# Side-chain edits at a minibinder interface with a Subtercola DUF3846 protein

A shallow protein surface poses a chemical problem: a binder must cover exposed nonpolar side chains without stranding polar groups away from water. Here that surface belongs to a DUF3846 domain-containing protein from Subtercola, possibly a single domain of it, where a helix lies beside a strand.

Target sequence: MTRITGILIDAYGVLSTVSIDGTTSNTRLSGMYEHIECSTVDVIGLEDGIDVWVDDEGLYMQEPNPTLTGMLRLTRPFQTHLSGAGLFLTTDDEGETLPLTPEQIATVIGWWQVASGVPAPTAA

Starting 66-residue minibinder: HEEERAELEERIERVRFNYETMANIVEDFAEIVEENGSEDSEEFLIQLIENAIDLYIELQELEAEQ

Predicted complex (target, then binder):
């Protein structure tokens, strides 16, 4: 069994880690649908090899997600509004879905902290 | 009086939610760093822990005002 670890930002802006079954394309896609709560997905390529998967019909079927939108706008200032949950994963050079590395997870958490207003420790 | 109390309760709920979220993130990320971490990810874990402690302290201070 191949487990793929990712970061989910749910529709309410809550960050969690998730693990999906990447043994086959079917189990991987089913896991993505389950966590994002959708029936079709789209992918947005971000920095550092990080991708975010979202409901392809989210603008029609889901509520806006200001936390997720704000996370993407940190590096994509013209990013349009996103709706529903977002699932952060990575891919290899061949396009295969991979678990996020610890460094990529730290990057996503950092984006979430800024977008959600949770303060980082300061040197003050 | 009632408006001030409602504002305090609302802030307590926000800080509690943020603390609980950060505590869960720390727990999950610590397991990942323990298995396959780097110096940079270890440093980030420490920052997350400090964030969680700051939120916990703020929560205790706010609850004392109730």
């Amino acid at each position: 069994m191949t487990r793929i670890t990712g970061i989910l930002i749910d529709a309410y802006g809550v960050l969690s880690t998730v693990s999906i079954d990447g043994t086959t394309s079917n189990t991987r896609l089913s896991g993505m649908y389950e966590h994002i709560e959708c029936s079709t997905v789209d992918v947005i390529g971000l920095e550092d090899g990080i991708d975010v998967w979202v409901d392809d019909e989210g603008l029609y079927m889901q509520e806006p997600n200001p936390t997720l939108t704000g996370m993407l706008r940190l590096t994509r200032p013209f990013q349009t509004h996103l709706s529903g949950a977002g699932l952060f994963l990575t891919t290899d050079d061949e396009g295969e879905t991979l678990p996020l590395t610890p460094e990529q997870i730290a990057t996503v958490i950092g984006w979430w902290q800024v977008a959600s207003g949770v303060p980082a420790p300061t040197a003050a | 009086h009632e408006e001030e109390r409602a504002e305090l309760e609302e802030r307590i709920e926000r800080v509690r939610f943020n603390y609980e979220t950060m505590a869960n993130i720390v727990e999950d990320f610590a397991e990942i760093v323990e298995e396959n971490g780097s110096e940079d990810s270890e440093e980030f874990l420490i920052q997350l822990i400090e964030n969680a402690i700051d939120l916990y302290i703020e929560l205790q201070e706010l609850e004392a005002e109730q």

All structures and outcomes here are computed rather than measured, with binding judged from models of the complex.

Initially, the binder's first helix lays Phe17, Thr21, Ile25, Phe29 and Ile32 along the site, while its second presents Phe44 and Leu48 to the target helix. Each variant is made from the incumbent, the best design so far, and compared with it. Edited positions always belong to the binder.

## Arginine in place of Ser38, leucine in place of Phe44

Binding-wise, this double variant is predicted to be severely impaired. In the incumbent, Ser38 hydrogen-bonds to target Glu103, and Phe44 rests on target Ala106 and Ile109. The variant has no reliable pose, and neither edit can be blamed individually.

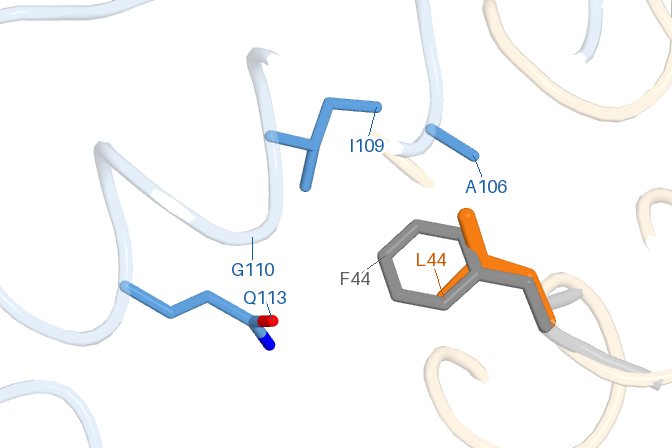
Leucine in place of Phe44, laid onto the earlier pose near target Ala106 and Ile109, with the old side chain gray, the new one orange and target residues blue. In every panel, a dashed line is a polar contact in that particular model; the text goes by what most predictions agree on, which may be fewer bonds.

## Valine in place of Phe29

Against the target, the Val29 variant performs far worse than the incumbent in prediction. Phe29 spans target Pro102, Ile105 and Ile109. Valine is nonpolar but probably too short to cover that patch, and no dependable binding mode emerges.

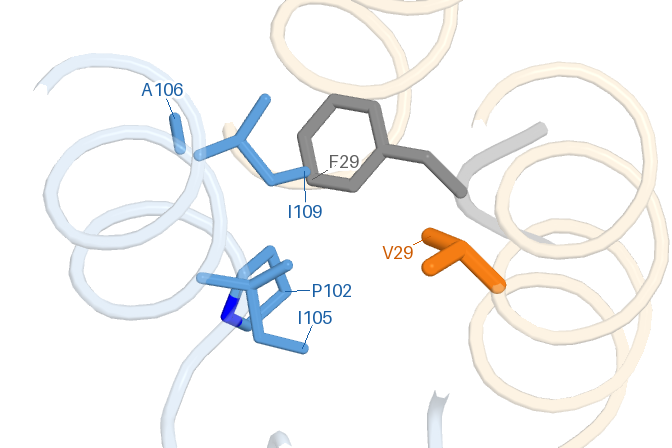
Valine in place of Phe29, with target Pro102, Ile105, Ala106 and Ile109.

## Aspartate in place of Asn51

With Asp51, the binder is predicted to rank above the incumbent. The asparagine, on the second helix, only grazes target Gln113 and Pro121. Aspartate hydrogen-bonds to Gln113 and lies against target Pro119, which binder Leu55 now also meets. A carboxylate plausibly makes a better acceptor for the glutamine amide, and the edit is carried forward.

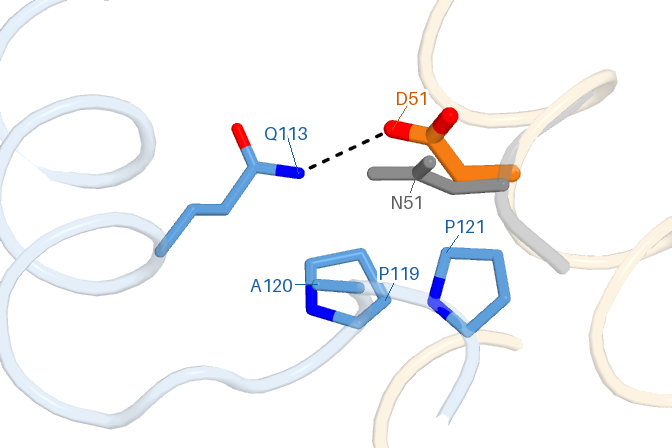
Aspartate in place of Asn51, with target Gln113, Pro119, Ala120 and Pro121.

## Glutamate in place of Phe29

What Glu29 produces is much weaker predicted binding, with no credible pose. Besides removing the ring, the edit would press a charge against the target's proline and isoleucines, which cannot compensate it for lost water.

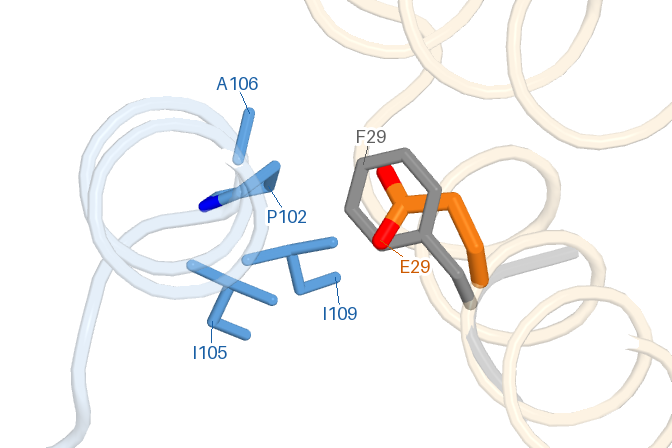
Glutamate in place of Phe29, laid onto the earlier pose near target Pro102, Ile105 and Ile109.

## Valine in place of Ile32, glutamine in place of Ser38, threonine in place of Glu58

Versus the incumbent, this variant is modelled to bind far worse and cannot be placed with confidence. Ile32 contacts target Pro102 and Ile105, while Ser38 and Glu58 hydrogen-bond to target Glu103 and Thr122, respectively. Shorter nonpolar reach or disturbed hydrogen bonding could be responsible.

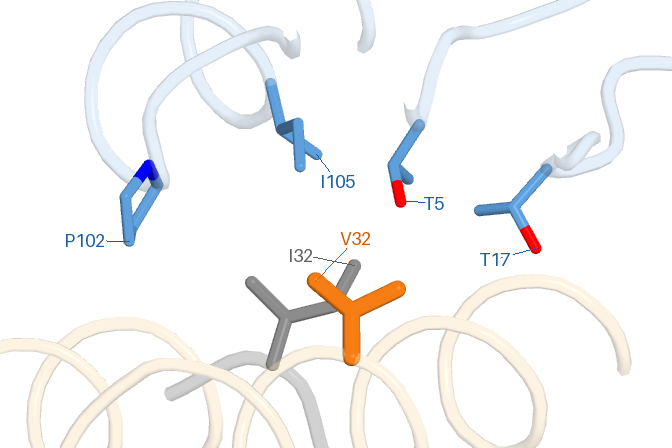
Valine in place of Ile32, with target Thr5, Thr17, Pro102 and Ile105.

## Aspartate in place of Asn18, histidine in place of Phe29

Should these edits be made, recognition of the target is expected to deteriorate sharply. Asn18 lies against target Val118, where a charge may be unwelcome, and histidine offers a smaller, more polar ring than phenylalanine. The models settle on no pose, and the two effects cannot be separated.

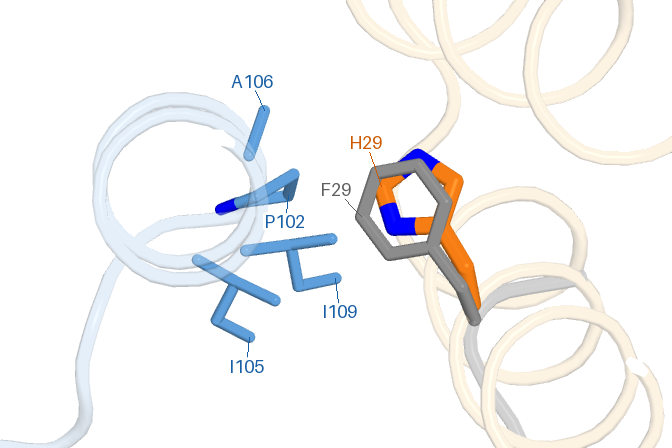
Histidine in place of Phe29, laid onto the earlier pose near target Pro102, Ile105 and Ile109.

## Alanine in place of Ile25

Binding-wise, the Ala25 variant is greatly impaired in the models, which give no trustworthy pose. Ile25 bridges Leu15 on the target strand and Ile109 and Trp112 on the target helix. A methyl group presumably leaves this central space unfilled.

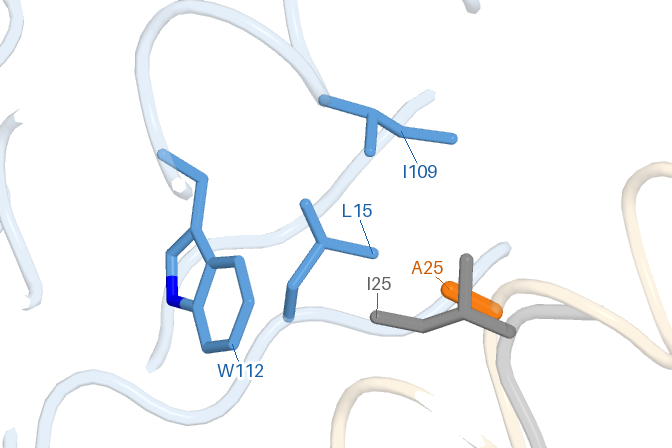
Alanine in place of Ile25, with target Leu15, Ile109 and Trp112.

## Proline in place of Phe29

Against the target, the Pro29 variant is predicted to perform far worse than the incumbent, without a settled pose. Proline gives up the ring's coverage of the target helix and, lacking a backbone amide hydrogen, may also distort the binder's first helix.

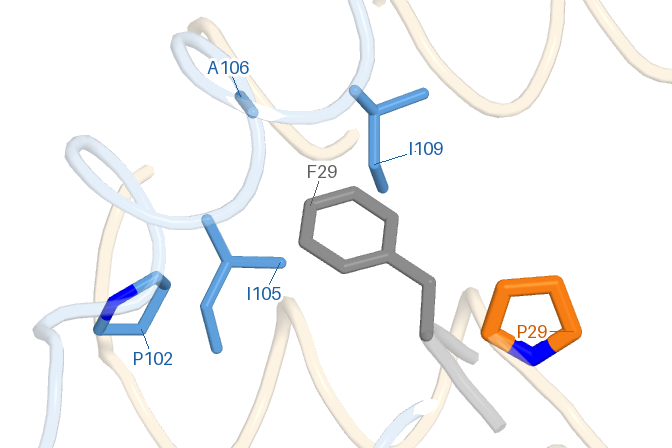
Proline in place of Phe29, laid onto the earlier pose near target Pro102, Ile105 and Ile109.

## Arginine in place of Phe29, proline in place of Glu58

With this pair, the binder likely ranks far below the incumbent, and its modelled placement is unreliable. Arginine brings charge to a nonpolar patch, while proline removes the side chain that bonds to target Thr122 and may disrupt the second helix. Either could suffice.

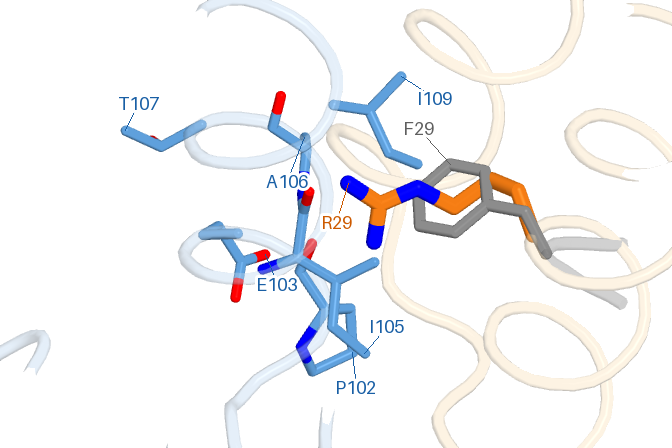
Arginine in place of Phe29, laid onto the earlier pose near target Pro102, Glu103, Ile105 and Ile109.

## Aspartate in place of Asn18, alanine in place of Ile32

What these edits produce is far weaker computed binding, with no convincing pose. Aspartate again puts charge beside target Val118, and alanine probably falls short of target Pro102 and Ile105. Both variants that shorten Ile32 fare badly, though neither isolates that change.

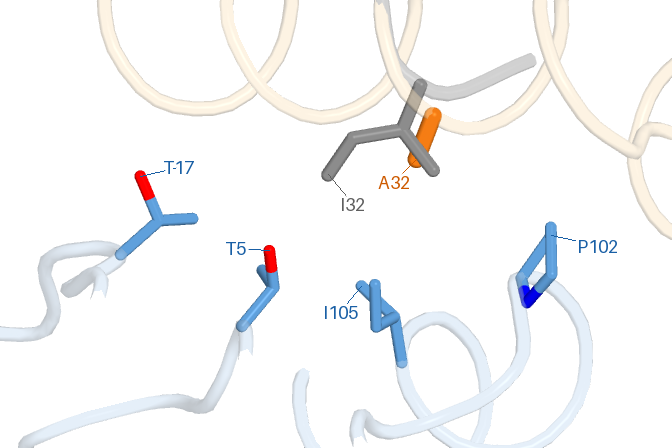
Alanine in place of Ile32, with target Thr5, Thr17, Pro102 and Ile105.

## Isoleucine in place of Thr21, leucine in place of Ala52

Versus the incumbent, this variant is predicted to bind better. Thr21 rests on target Trp112; isoleucine keeps that contact and adds target Val14, exchanging a hydroxyl for hydrocarbon in nonpolar surroundings. Position 52 has no persistent target contact before or after. Ile21 offers the visible explanation, but an indirect contribution from Leu52 remains possible, and both are retained.

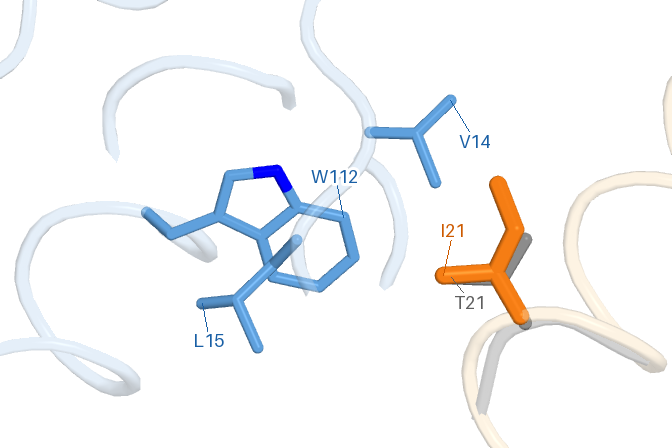
Isoleucine in place of Thr21, with target Val14, Leu15 and Trp112.

## Leucine in place of Ile25, glutamine in place of Ser38, alanine in place of Leu55

Should these edits be made, predicted recognition deteriorates greatly and the pose becomes uncertain. Leucine branches differently from isoleucine and may fit poorly among target Leu15, Ile109 and Trp112. However, the variant also replaces the serine bonded to target Glu103 and truncates Leu55, which in this incumbent has no lasting target contact.

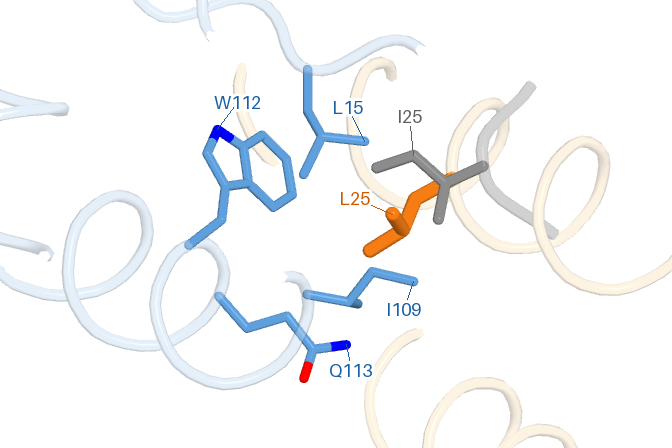
Leucine in place of Ile25, with target Leu15, Ile109, Trp112 and Gln113.

## Threonine in place of Leu55

Binding-wise, the Thr55 variant is predicted to be heavily impaired. Neither side chain touches the target consistently, so contacts do not explain the result. Leucine may support the binder's own helical structure, which would also fit the preceding variant containing Ala55.

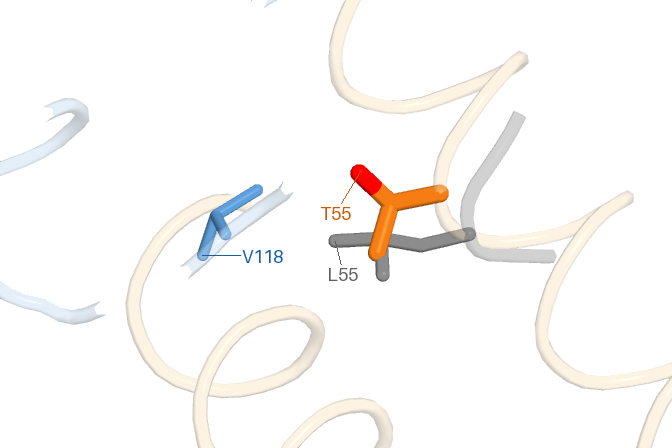
Threonine in place of Leu55, with target Val118.

## Lysine in place of Arg14, arginine in place of Phe17, leucine in place of Phe44

Against the target, this variant performs better than the incumbent in prediction. Phe17 by now only brushes target Val14, whereas arginine hydrogen-bonds to the backbone of target Tyr12, suggesting that a long donor suits this edge. Leu44 keeps target Ala106 and exchanges Ile109 for Glu103. Lys14 grazes target Ser116, where Arg14 had no regular contact.

The pose also shifts. Binder Asn18 gains contact with target Trp112 and a hydrogen bond to the Ser116 backbone, and binder Ile21 reaches target Leu15. Binder Met22, Ile25 and Phe29 lose target Val118, Trp112 and Ala106, respectively. All three edits are carried forward, with credit unassigned. Leu44 is evidently tolerated here, despite its earlier showing alongside Arg38.

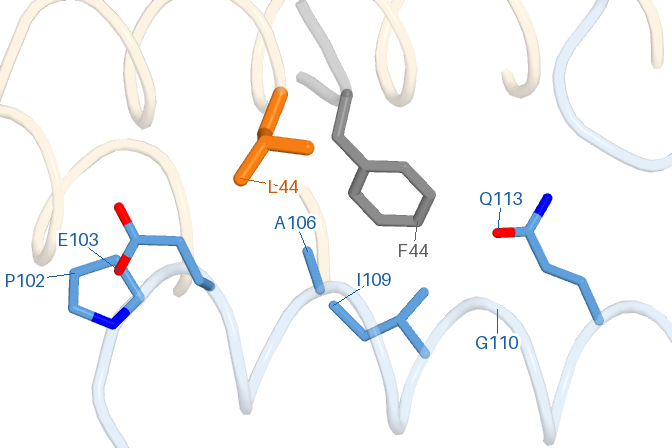
Leucine in place of Phe44, with target Glu103, Ala106 and Ile109.

## Methionine in place of Phe29

With Met29, the binder is expected to rank far below the incumbent. The pose moves, and methionine merely skims target Val114 and Ala115 instead of covering Pro102 and Ile105. Binder Asn18 loses its hydrogen bond to target Ser116, and binder Met22 and Ile25 lose target Gln113 and Ile109, respectively. Taken together, the replacements at position 29 suggest a need for a broad, rigid, nonpolar ring.

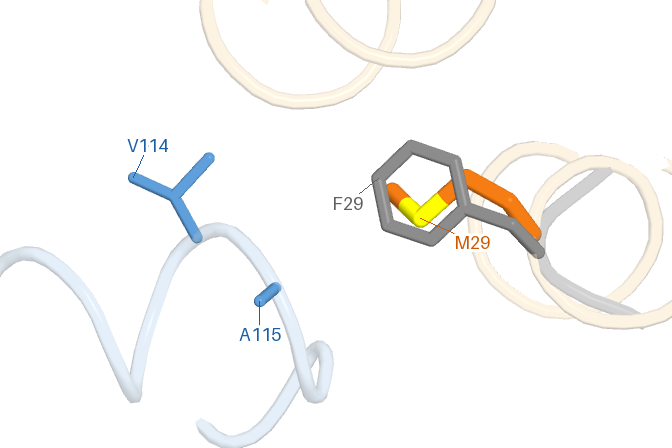
Methionine in place of Phe29, with the old binder laid onto the new pose near target Val114 and Ala115.

## Aspartate in place of Asn36, glutamine in place of Glu65

What this pair produces is tighter predicted binding. Asn36, at the end of the first helix, has no stable target contact, whereas aspartate lies against target Pro102. Position 65 has no sustained contact in either form. The added contact may help, though it does not explain a preference for carboxylate, and both edits are kept together.

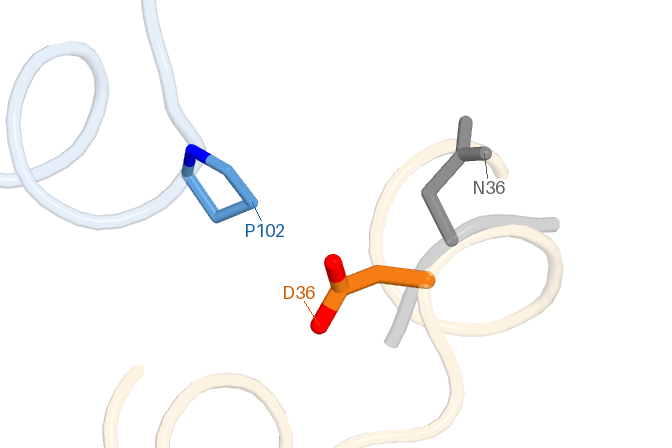
Aspartate in place of Asn36, with target Pro102.

## The final design and what the target wants

This last variant is the best overall, with a confidently modelled interface and far better predicted binding than the starting design. It carries Lys14, Arg17, Ile21, Asp36, Leu44, Asp51, Leu52 and Gln65.

Final sequence: HEEERAELEERIEKVRRNYEIMANIVEDFAEIVEEDGSEDSEELLIQLIEDLIDLYIELQELEAQQ

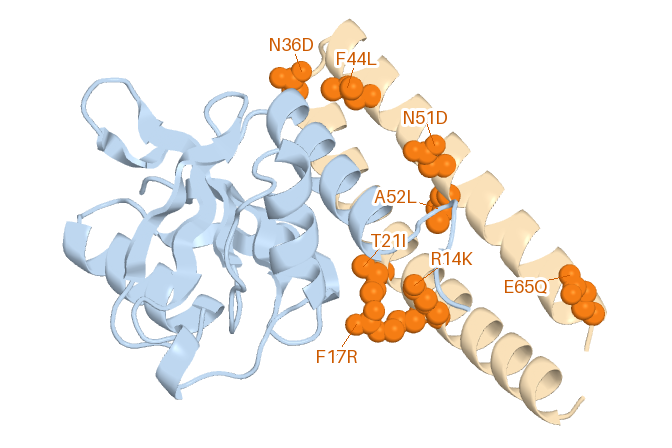
The final complex, with the target pale blue, the binder pale orange and side chains that differ from the start as orange spheres.

The predictions favor a nonpolar ridge on the binder's first helix: isoleucine at 21 against target Val14, Leu15 and Trp112, isoleucine at 25 against target Leu15 and Ile109, and phenylalanine at 29 over target Pro102 and Ile105. Binder Met22, Ile32, Leu44 and Leu48 extend this cover along the target helix, and Leu55 now rests on target Val118.

Around the ridge, they favor hydrogen-bonding side chains: binder Arg17 and Asn18 donate to the target backbone at Tyr12 and Ser116, while binder Asp28 and Asp51 accept from target Thr17 and Gln113. Binder Asp40 remains close to the like charge of target Glu103, an untested liability.

The predictions most clearly disfavor replacing Phe29 with the smaller, flexible or charged residues tried, trimming Ile25 to alanine, or putting threonine at 55. Shortening Ile32, charging position 18 and replacing Ser38 also warrant caution, although that evidence comes only from combined edits.